# The interface between a minibinder and a helix-turn-helix domain protein

A proline set within a helix, with a valine and a leucine beside it, marks the site examined here. The target, a helix-turn-helix domain protein, has this sequence: MRKASENIRAILAENIRNFRHKKNFSQEELAEKCGLHRTYIGSVERGERNVTLSTLEVLASTLGVSVPELLSKDARP

The starting design is a 74-residue minibinder with three helices and an acidic tail: SAARARRRNRRIIRRLARLVDKYFGVKGKRRAAAAGMSEAETRAAYNRDFLKIVRRHRQENPGDDDADDDADDD

Backbone model:
């Protein structure tokens, strides 16, 4: 059984990828707009990072969604 | 300390993951269907509960969000 943090990392990874594609942002463009490194965005999208609430807020703001939406399962396209 | 802030961040993220399962897991979907809730109504309830948890956490632990995440070694 996986830890809850591993599940949320997978959910976040999928949601960020989907919202980024809707904005037509590359990983590099998203990272630049967030003030994060491109490799960090890649790691998040692979489910390899435990992000902080501050990082979630920056990502959500940049992607034009709310923080709850970044972590919603079954987020709408 | 930064170590304590990181532990508290992992706990709040884990609590939020449980909230996600509450609303969007199998039991949550069955509960919403039994109550006649639309997906939009379920998402609104989830959003309200999510923000309430985050607000309370930040009120109780100012500064915790400054810590960088670690590689997963839990």
């Amino acid at each position: 059984m996986r830890k809850a943090s591993e599940n949320i990392r997978a959910i976040l990874a999928e949601n960020i990828r989907n919202f980024r594609h809707k904005k037509n942002f590359s990983q590099e463009e998203l990272a630049e707009k967030c003030g994060l490194h491109r490799t960090y965005i890649g790691s998040v999208e692979r489910g390899e990072r435990n992000v902080t609430l501050s990082t979630l807020e920056v990502l959500a703001s940049t992607l034009g969604v709310s923080v709850p939406e970044l972590l919603s399962k079954d987020a709408r396209p | 300390s930064a170590a304590r802030a990181r532990r508290r961040n992992r706990r709040i993220i884990r609590r939020l993951a449980r909230l996600v399962d509450k609303y969007f897991g199998v039991k949550g979907k069955r509960r919403a269907a039994a109550a006649g809730m639309s997906e939009a109504e379920t998402r609104a309830a989830y959003n309200r509960d999510f923000l309430k948890i985050v607000r309370r956490h930040r009120q109780e632990n100012p500064g915790d969000d400054d810590a960088d995440d670690d590689a997963d070694d839990d």

Structures and outcomes alike are computed, so each change in binding is a prediction rather than a measurement. Every trial mutates the current lead, meaning the best design so far, and is compared with it.

At the outset, binder helix 1 lays I13 and A17 against target I8, and V20 and F24 against target K73. In binder helix 3, Y46, N47, F50 and L51 gather around the proline, target P68, while R58 forms a salt bridge with target E57. The tail runs past the target loop containing N50 and V51.

## The rim of the site and the binder's long helices

Trial 1 combines E39D with D70H, and predicted affinity is essentially unchanged. Binder position 39, in helix 3, has no lasting contact as either acid. In the tail, histidine gives up the aspartate's glancing contact with target N50.

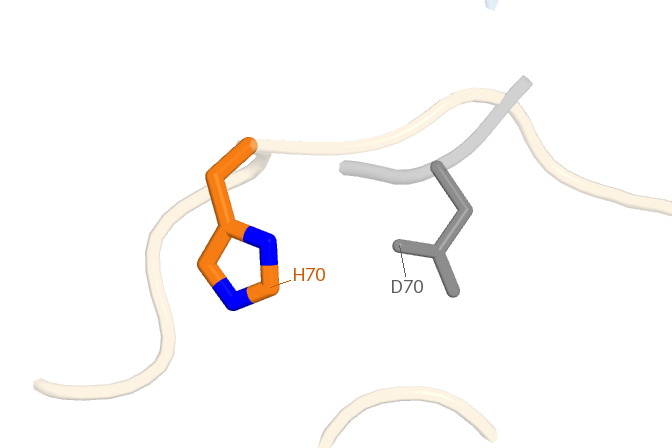
D70H, with the old binder laid onto the new pose and no target residue near enough to draw; close-ups show old side chains in gray, new ones in orange and target residues in blue. In every panel, a dashed line is a polar contact in that particular model; the text counts only contacts that most of the models share.

Trial 2, K29R in helix 2, comes out level with the current lead. Arginine forms a salt bridge with target D74 where lysine had no regular partner, while binder A17 loses target A4. An exposed ion pair may gain little because water already solvates both charges.

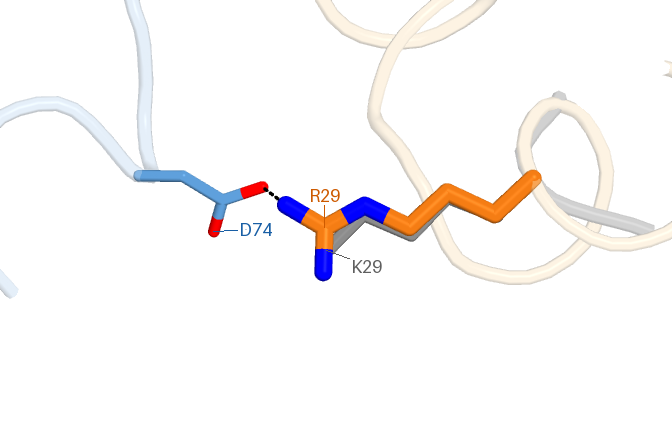
K29R beside target D74, with the old binder laid onto the new pose.

Trial 3 pairs I13Y with Y46L and leaves predicted binding about where it was. At binder position 13, tyrosine keeps the contact with target I8, extends to N50, V51 and L56, and hydrogen-bonds to the V51 backbone. At position 46, leucine still rests on target P68 but cannot bond to its backbone. Binder F24 and R43 also lose contacts while N9, V20 and D65 gain them, so gains and losses may cancel.

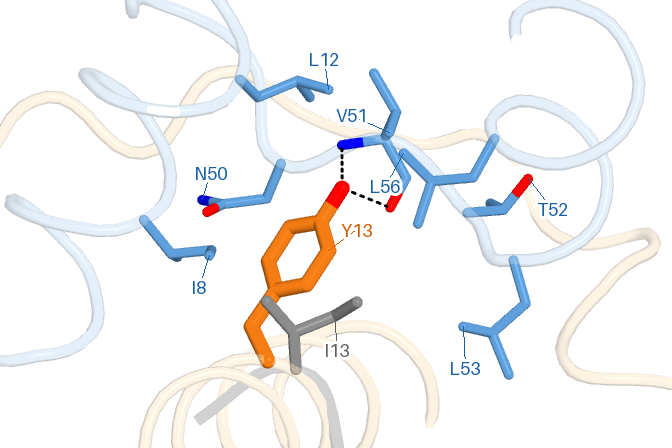
I13Y among target I8, N50, V51 and L56.

With V20R and R58M, trial 4 is predicted to bind far more weakly. The variant cannot be placed reliably on the target, so its contacts are unknown. In the current lead, binder V20 lies against target L71 and K73, and binder R58 pairs with target E57. A bulky cation beside a leucine and a lysine could be costly, as could removing the salt bridge; the trial does not separate the two.

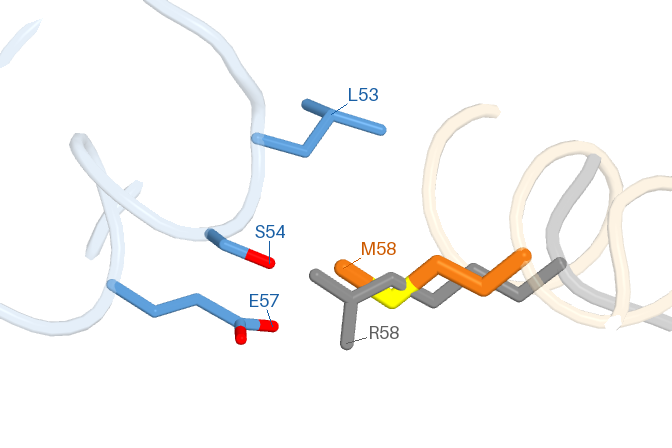
R58M near target L53, S54 and E57, with the variant laid onto the earlier design's pose.

Trial 5 introduces D72Y in the tail, with no clear change in predicted affinity. The ring lies against target N50, which the aspartate only grazed. Packing offered by a presumably mobile tail may be worth little.

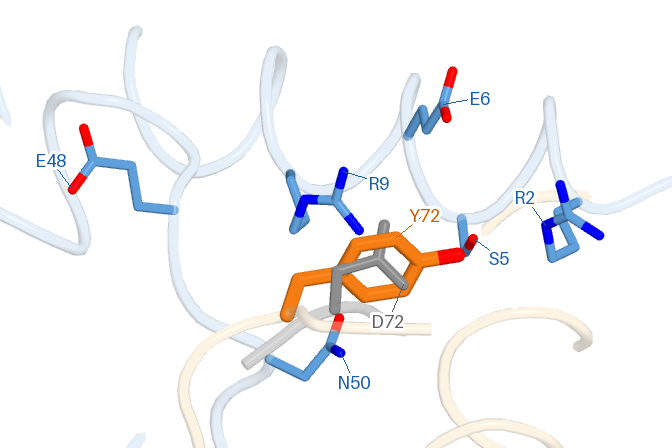
D72Y with target N50 and nearby residues, including S5, R9 and E48.

In trial 6, E39T and L51D together tie with the current lead in the prediction. Binder position 39 stays unengaged, and aspartate at 51 abandons the leucine's contact with target P68. Binder F24 and R43 also lose target K73 and S72, respectively. The leucine appears dispensable, perhaps because its helix 3 neighbours still cover the proline.

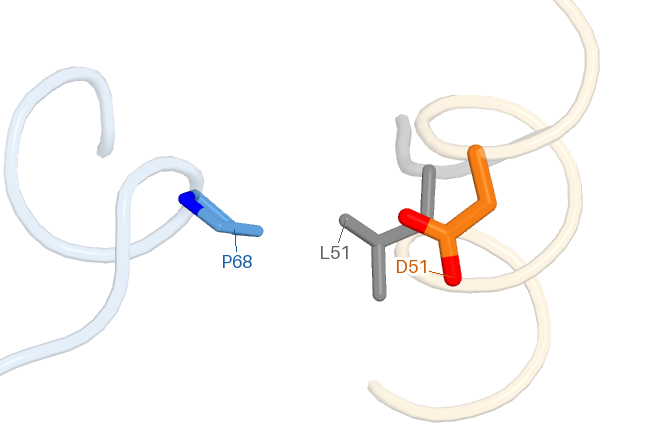
L51D beside target P68.

## The target's nonpolar surface

Trial 7 makes the single mutation I13W, and predicted affinity increases. Where isoleucine met only target I8, tryptophan reaches from helix 1 across I8, N50, V51, L56 and L71, and hydrogen-bonds to the V51 backbone. Binder N9 exchanges packing against target T52 for a bond to the N50 backbone.

The indole probably suits this spot because it covers aliphatic side chains while offering its NH to an exposed loop backbone. Tyrosine made similar contacts in trial 3, but it did not reach target L71 and came with Y46L, so its own worth is unresolved. I13W is carried forward.

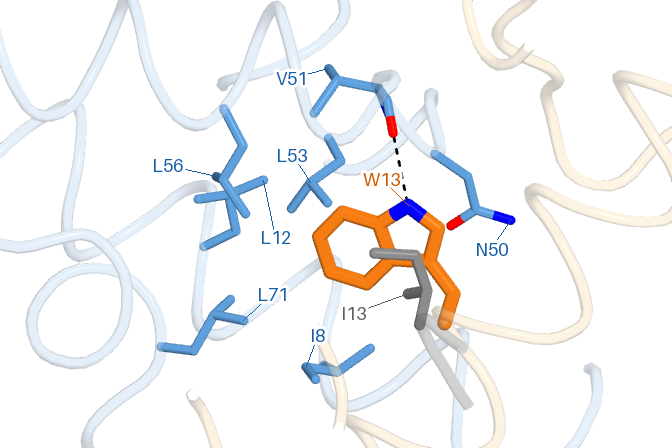
I13W among target I8, N50, V51, L56 and L71.

Trial 8, V54W in helix 3, makes no appreciable difference to predicted binding. Valine touched target L53, and tryptophan adds L56, E57 and V67, with a hydrogen bond to E57. Binder F24, K29 and E39 also gain contacts near the target's C-terminus. The contacts do not explain why this larger footprint brings no benefit.

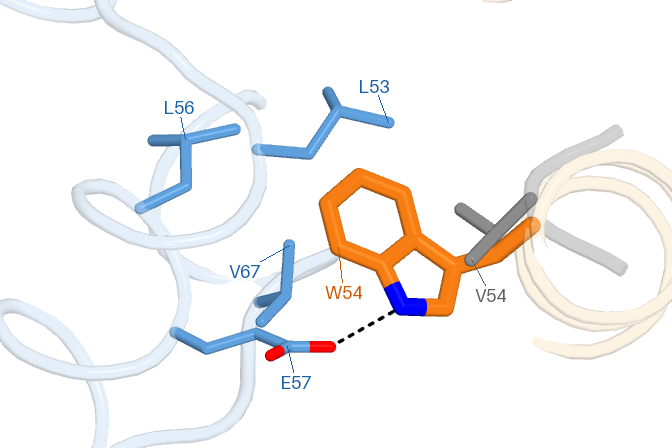
V54W with target L53, L56, E57 and V67.

For L16V with D74N, in trial 9, the prediction holds steady. In helix 1, valine settles against target I8, whereas leucine skimmed both I8 and L71. The binder's last residue, previously free, brushes target R9 and N50 as asparagine, and binder Y46 gains a bond to the backbone of target L71.

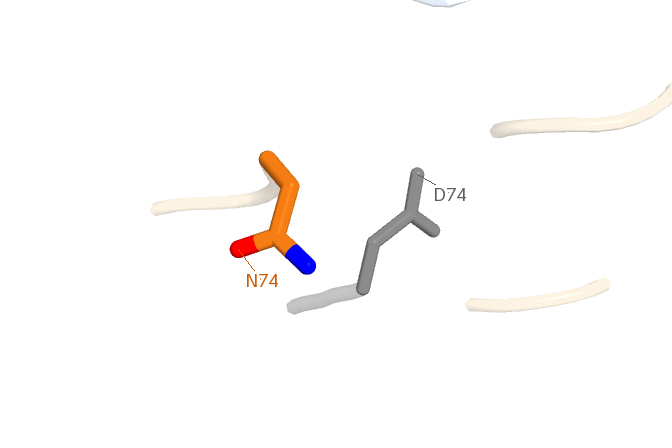
Binder D74N, with the old binder laid onto the new pose and no target residue within drawing range.

## Around the proline and the target's C-terminal loop

Trial 10 tests N47S, which is predicted to bind about as tightly as the current lead. Serine sits against target P68, which the asparagine only skims in this lead. This helix 3 position seems to accept either small polar residue.

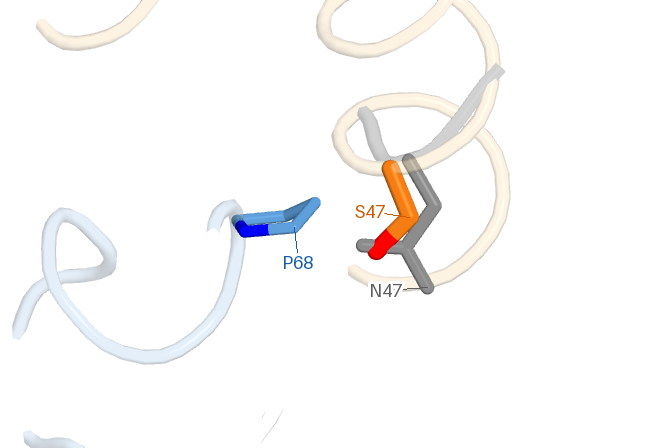
N47S beside target P68.

Trial 11 joins F24L to E39H without shifting predicted affinity. In helix 1, leucine retains the phenylalanine's contact with target S72 but not K73, while binder L16 gains target L71. Histidine at 39 removes a negative charge from beside target D74 and finds no partner. The effects may be small, or may offset each other.

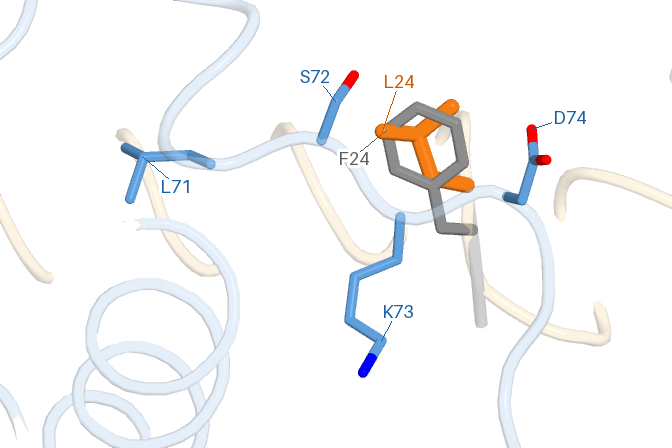
F24L alongside target L71, S72, K73 and D74.

R11K and E39D, in trial 12, come out neither ahead nor behind in the prediction. Both preserve charge. Binder position 11, in helix 1, stays clear of the target, and the shorter acid at 39 no longer sits close to target D74. Binder H57 gains a contact with target L53.

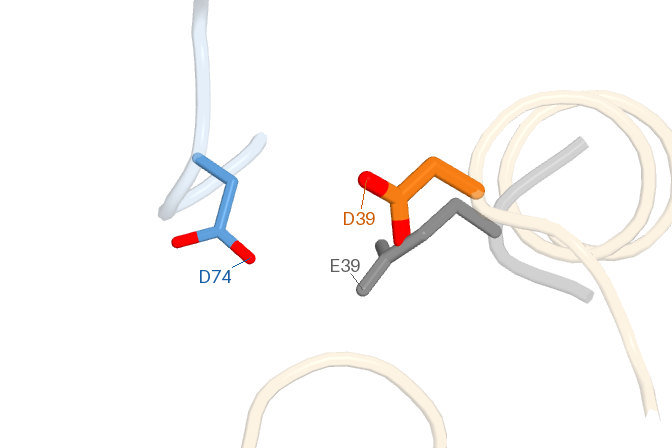
E39D and target D74.

Trial 13 combines E39T with Y46F, and predicted binding stays much the same. Threonine only grazes target D74, removing the like-charge pairing. Phenylalanine keeps target P68 and trades S72 for L71, but lacks the hydroxyl that bonded to the P68 backbone. That bond appears inessential in this setting.

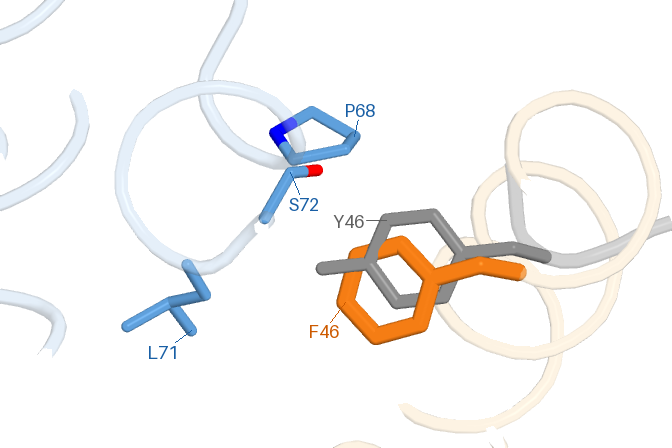
Y46F with target P68, L71 and S72.

## The binder's helices and tail along the target loops

Trial 14 brings I12L and D74E, and the variant comes out ahead in the prediction. In helix 1, leucine touches target L53 more lightly than isoleucine did, and the binder's last residue has no stable contact as either acid. Elsewhere, binder L16 gains target L71 and binder H57 gains target L53. Both contacts have appeared before without benefit, so the cause is unclear and neither mutation can take the credit. Both are carried forward.

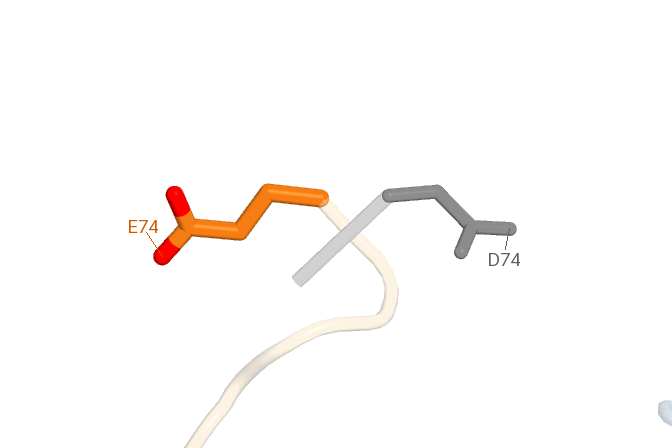
Binder D74E, with the old binder laid onto the new pose and no target residue close enough to show.

Trial 15 pairs N9H with Y46F, and predicted affinity decreases. In helix 1, histidine keeps the asparagine's bond to the backbone of target N50 and adds packing there. Phenylalanine again loses the bond to target P68 and gains L71, while binder L16 loses its own contact with that leucine. Because Y46F was tolerated in trial 13, suspicion falls on the bulkier histidine, although the lead and the accompanying mutation differ between the trials. Neither change is kept.

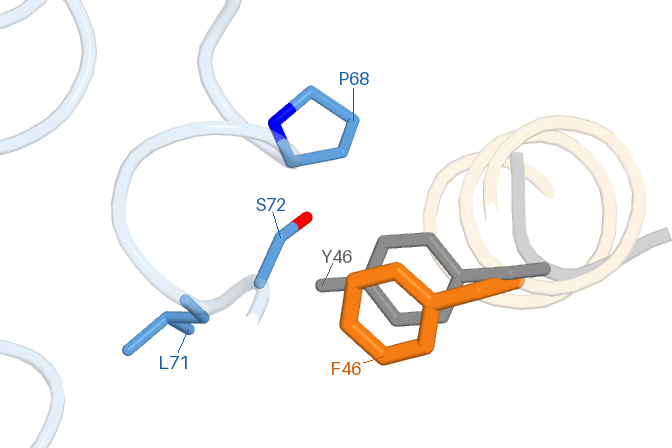
Y46F next to target P68, L71 and S72.

With R43L and A67H, trial 16 is predicted to bind more tightly. In helix 3, leucine replaces the arginine's hydrogen bond to target S72 with packing against A75. Binder F24 also reaches target A75, binder K29 bonds to the backbone of target D74, and binder L12 settles on target L53. Tail position 67 merely brushes target T52 before and after. The contacts suggest a better fit around the target's C-terminal loop, though R43L is not tested alone. Both mutations enter the current lead.

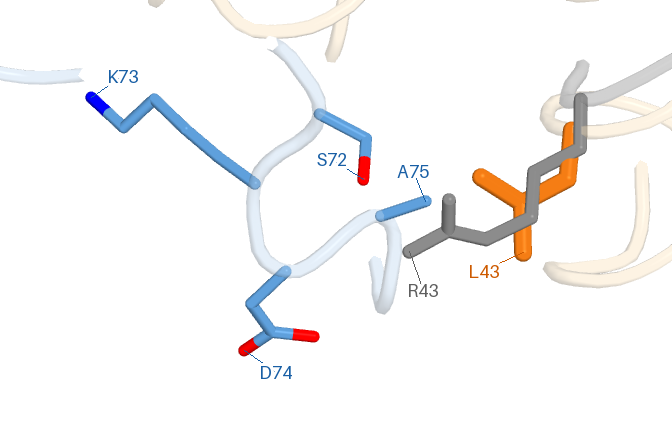
R43L alongside target S72, K73, D74 and A75.

Trial 17, K29A with A71D, falls behind in the prediction and is set aside. Alanine at 29 cannot make the lysine's bond to the backbone of target D74. Binder F24 and E39 also lose target A75, and binder L12 loses target L53. Tail position 71 makes no lasting contact in either form. A long, basic residue at 29 may help hold the target loop, which fits the tolerance of arginine in trial 2, but the tail's extra charge could also contribute.

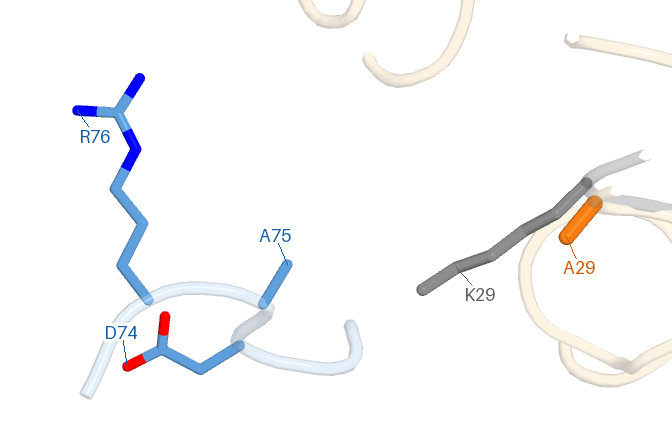
K29A with target D74, A75 and R76.

Trial 18 reverses a charge with R10D, and predicted affinity is about the same. The arginine in helix 1 had no settled partner, and aspartate only grazes target N50, while binder D66 loses target T52. Charge at this peripheral position seems to matter little.

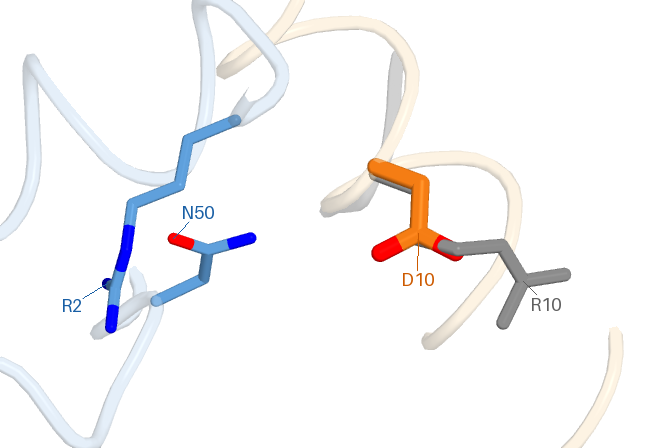
R10D near target R2 and N50.

Trial 19 places L16F and F24M in helix 1, giving a variant predicted to bind more weakly. Phenylalanine at 16 meets target L71 as leucine did, and methionine at 24 keeps target S72 and K73 but loses A75. Binder W13 gains target L12, whereas binder L12 loses target L53 and binder K29 loses its bond to target D74. Crowding beside the tryptophan or a looser hold on the loop could be responsible. Leucine was tolerated at 24 in trial 11, so loss of the ring is not a sufficient explanation.

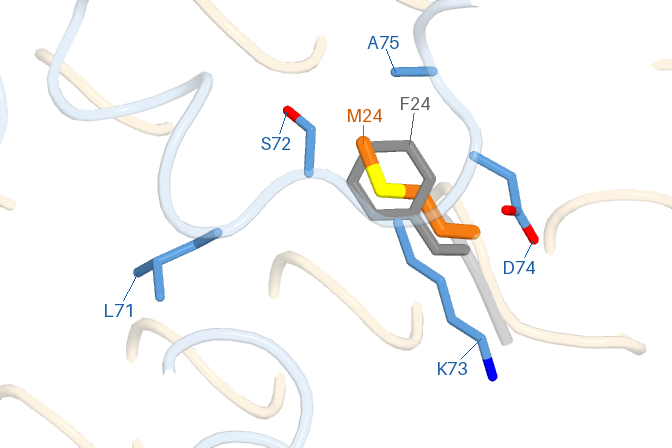
F24M alongside target L71, S72, K73, D74 and A75.

## The interface as a whole

The best design overall is that of trial 16, which carries I12L, I13W, R43L, A67H and D74E and is predicted to bind far more tightly than the start. Its sequence is: SAARARRRNRRLWRRLARLVDKYFGVKGKRRAAAAGMSEAETLAAYNRDFLKIVRRHRQENPGDDDHDDDADDE

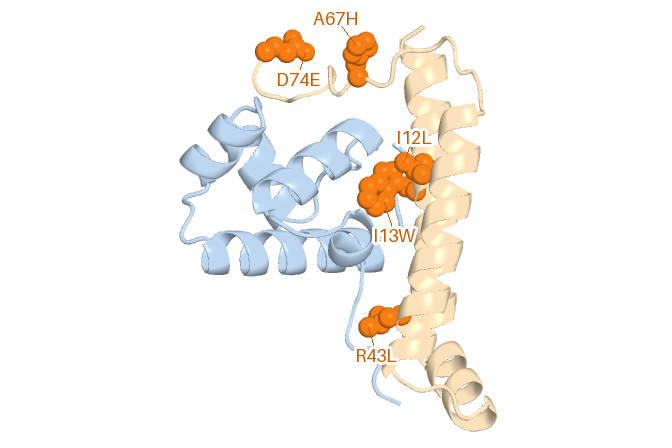
The final complex, with the target in pale blue, the binder in pale orange and side chains that differ from the start as orange spheres.

The final interface is modelled with confidence. The predictions most clearly favor tryptophan at binder position 13, covering target I8, L56 and L71 while bonding to the V51 backbone. Small and medium nonpolar residues surround it at binder positions 12, 16, 17 and 20. In helix 3, the aromatic Y46 and F50 cover target P68, V54 and H57 meet target L53, and R58 pairs with target E57, although F50 and H57 are never varied.

At the target's loops, the favored design combines backbone hydrogen bonds with nonpolar packing. Binder N9 bonds to target N50 and V51, binder K29 bonds to target D74, and binder F24 and L43 lie against target A75. In the tail, D66 and D68 reach target T52 and Y40, respectively.

The predictions argue most strongly against arginine at binder position 20 together with loss of the salt bridge at 58. They also disfavor N9H with Y46F, K29A with A71D, and L16F with F24M, each judged only as a pair. Binder positions 10, 11, 39, 47 and 51 tolerate the mutations tried, and larger rings at 54 or 72 add contact without adding predicted affinity. Extra bulk is favored at position 13, where nonpolar surface and an available backbone partner lie together.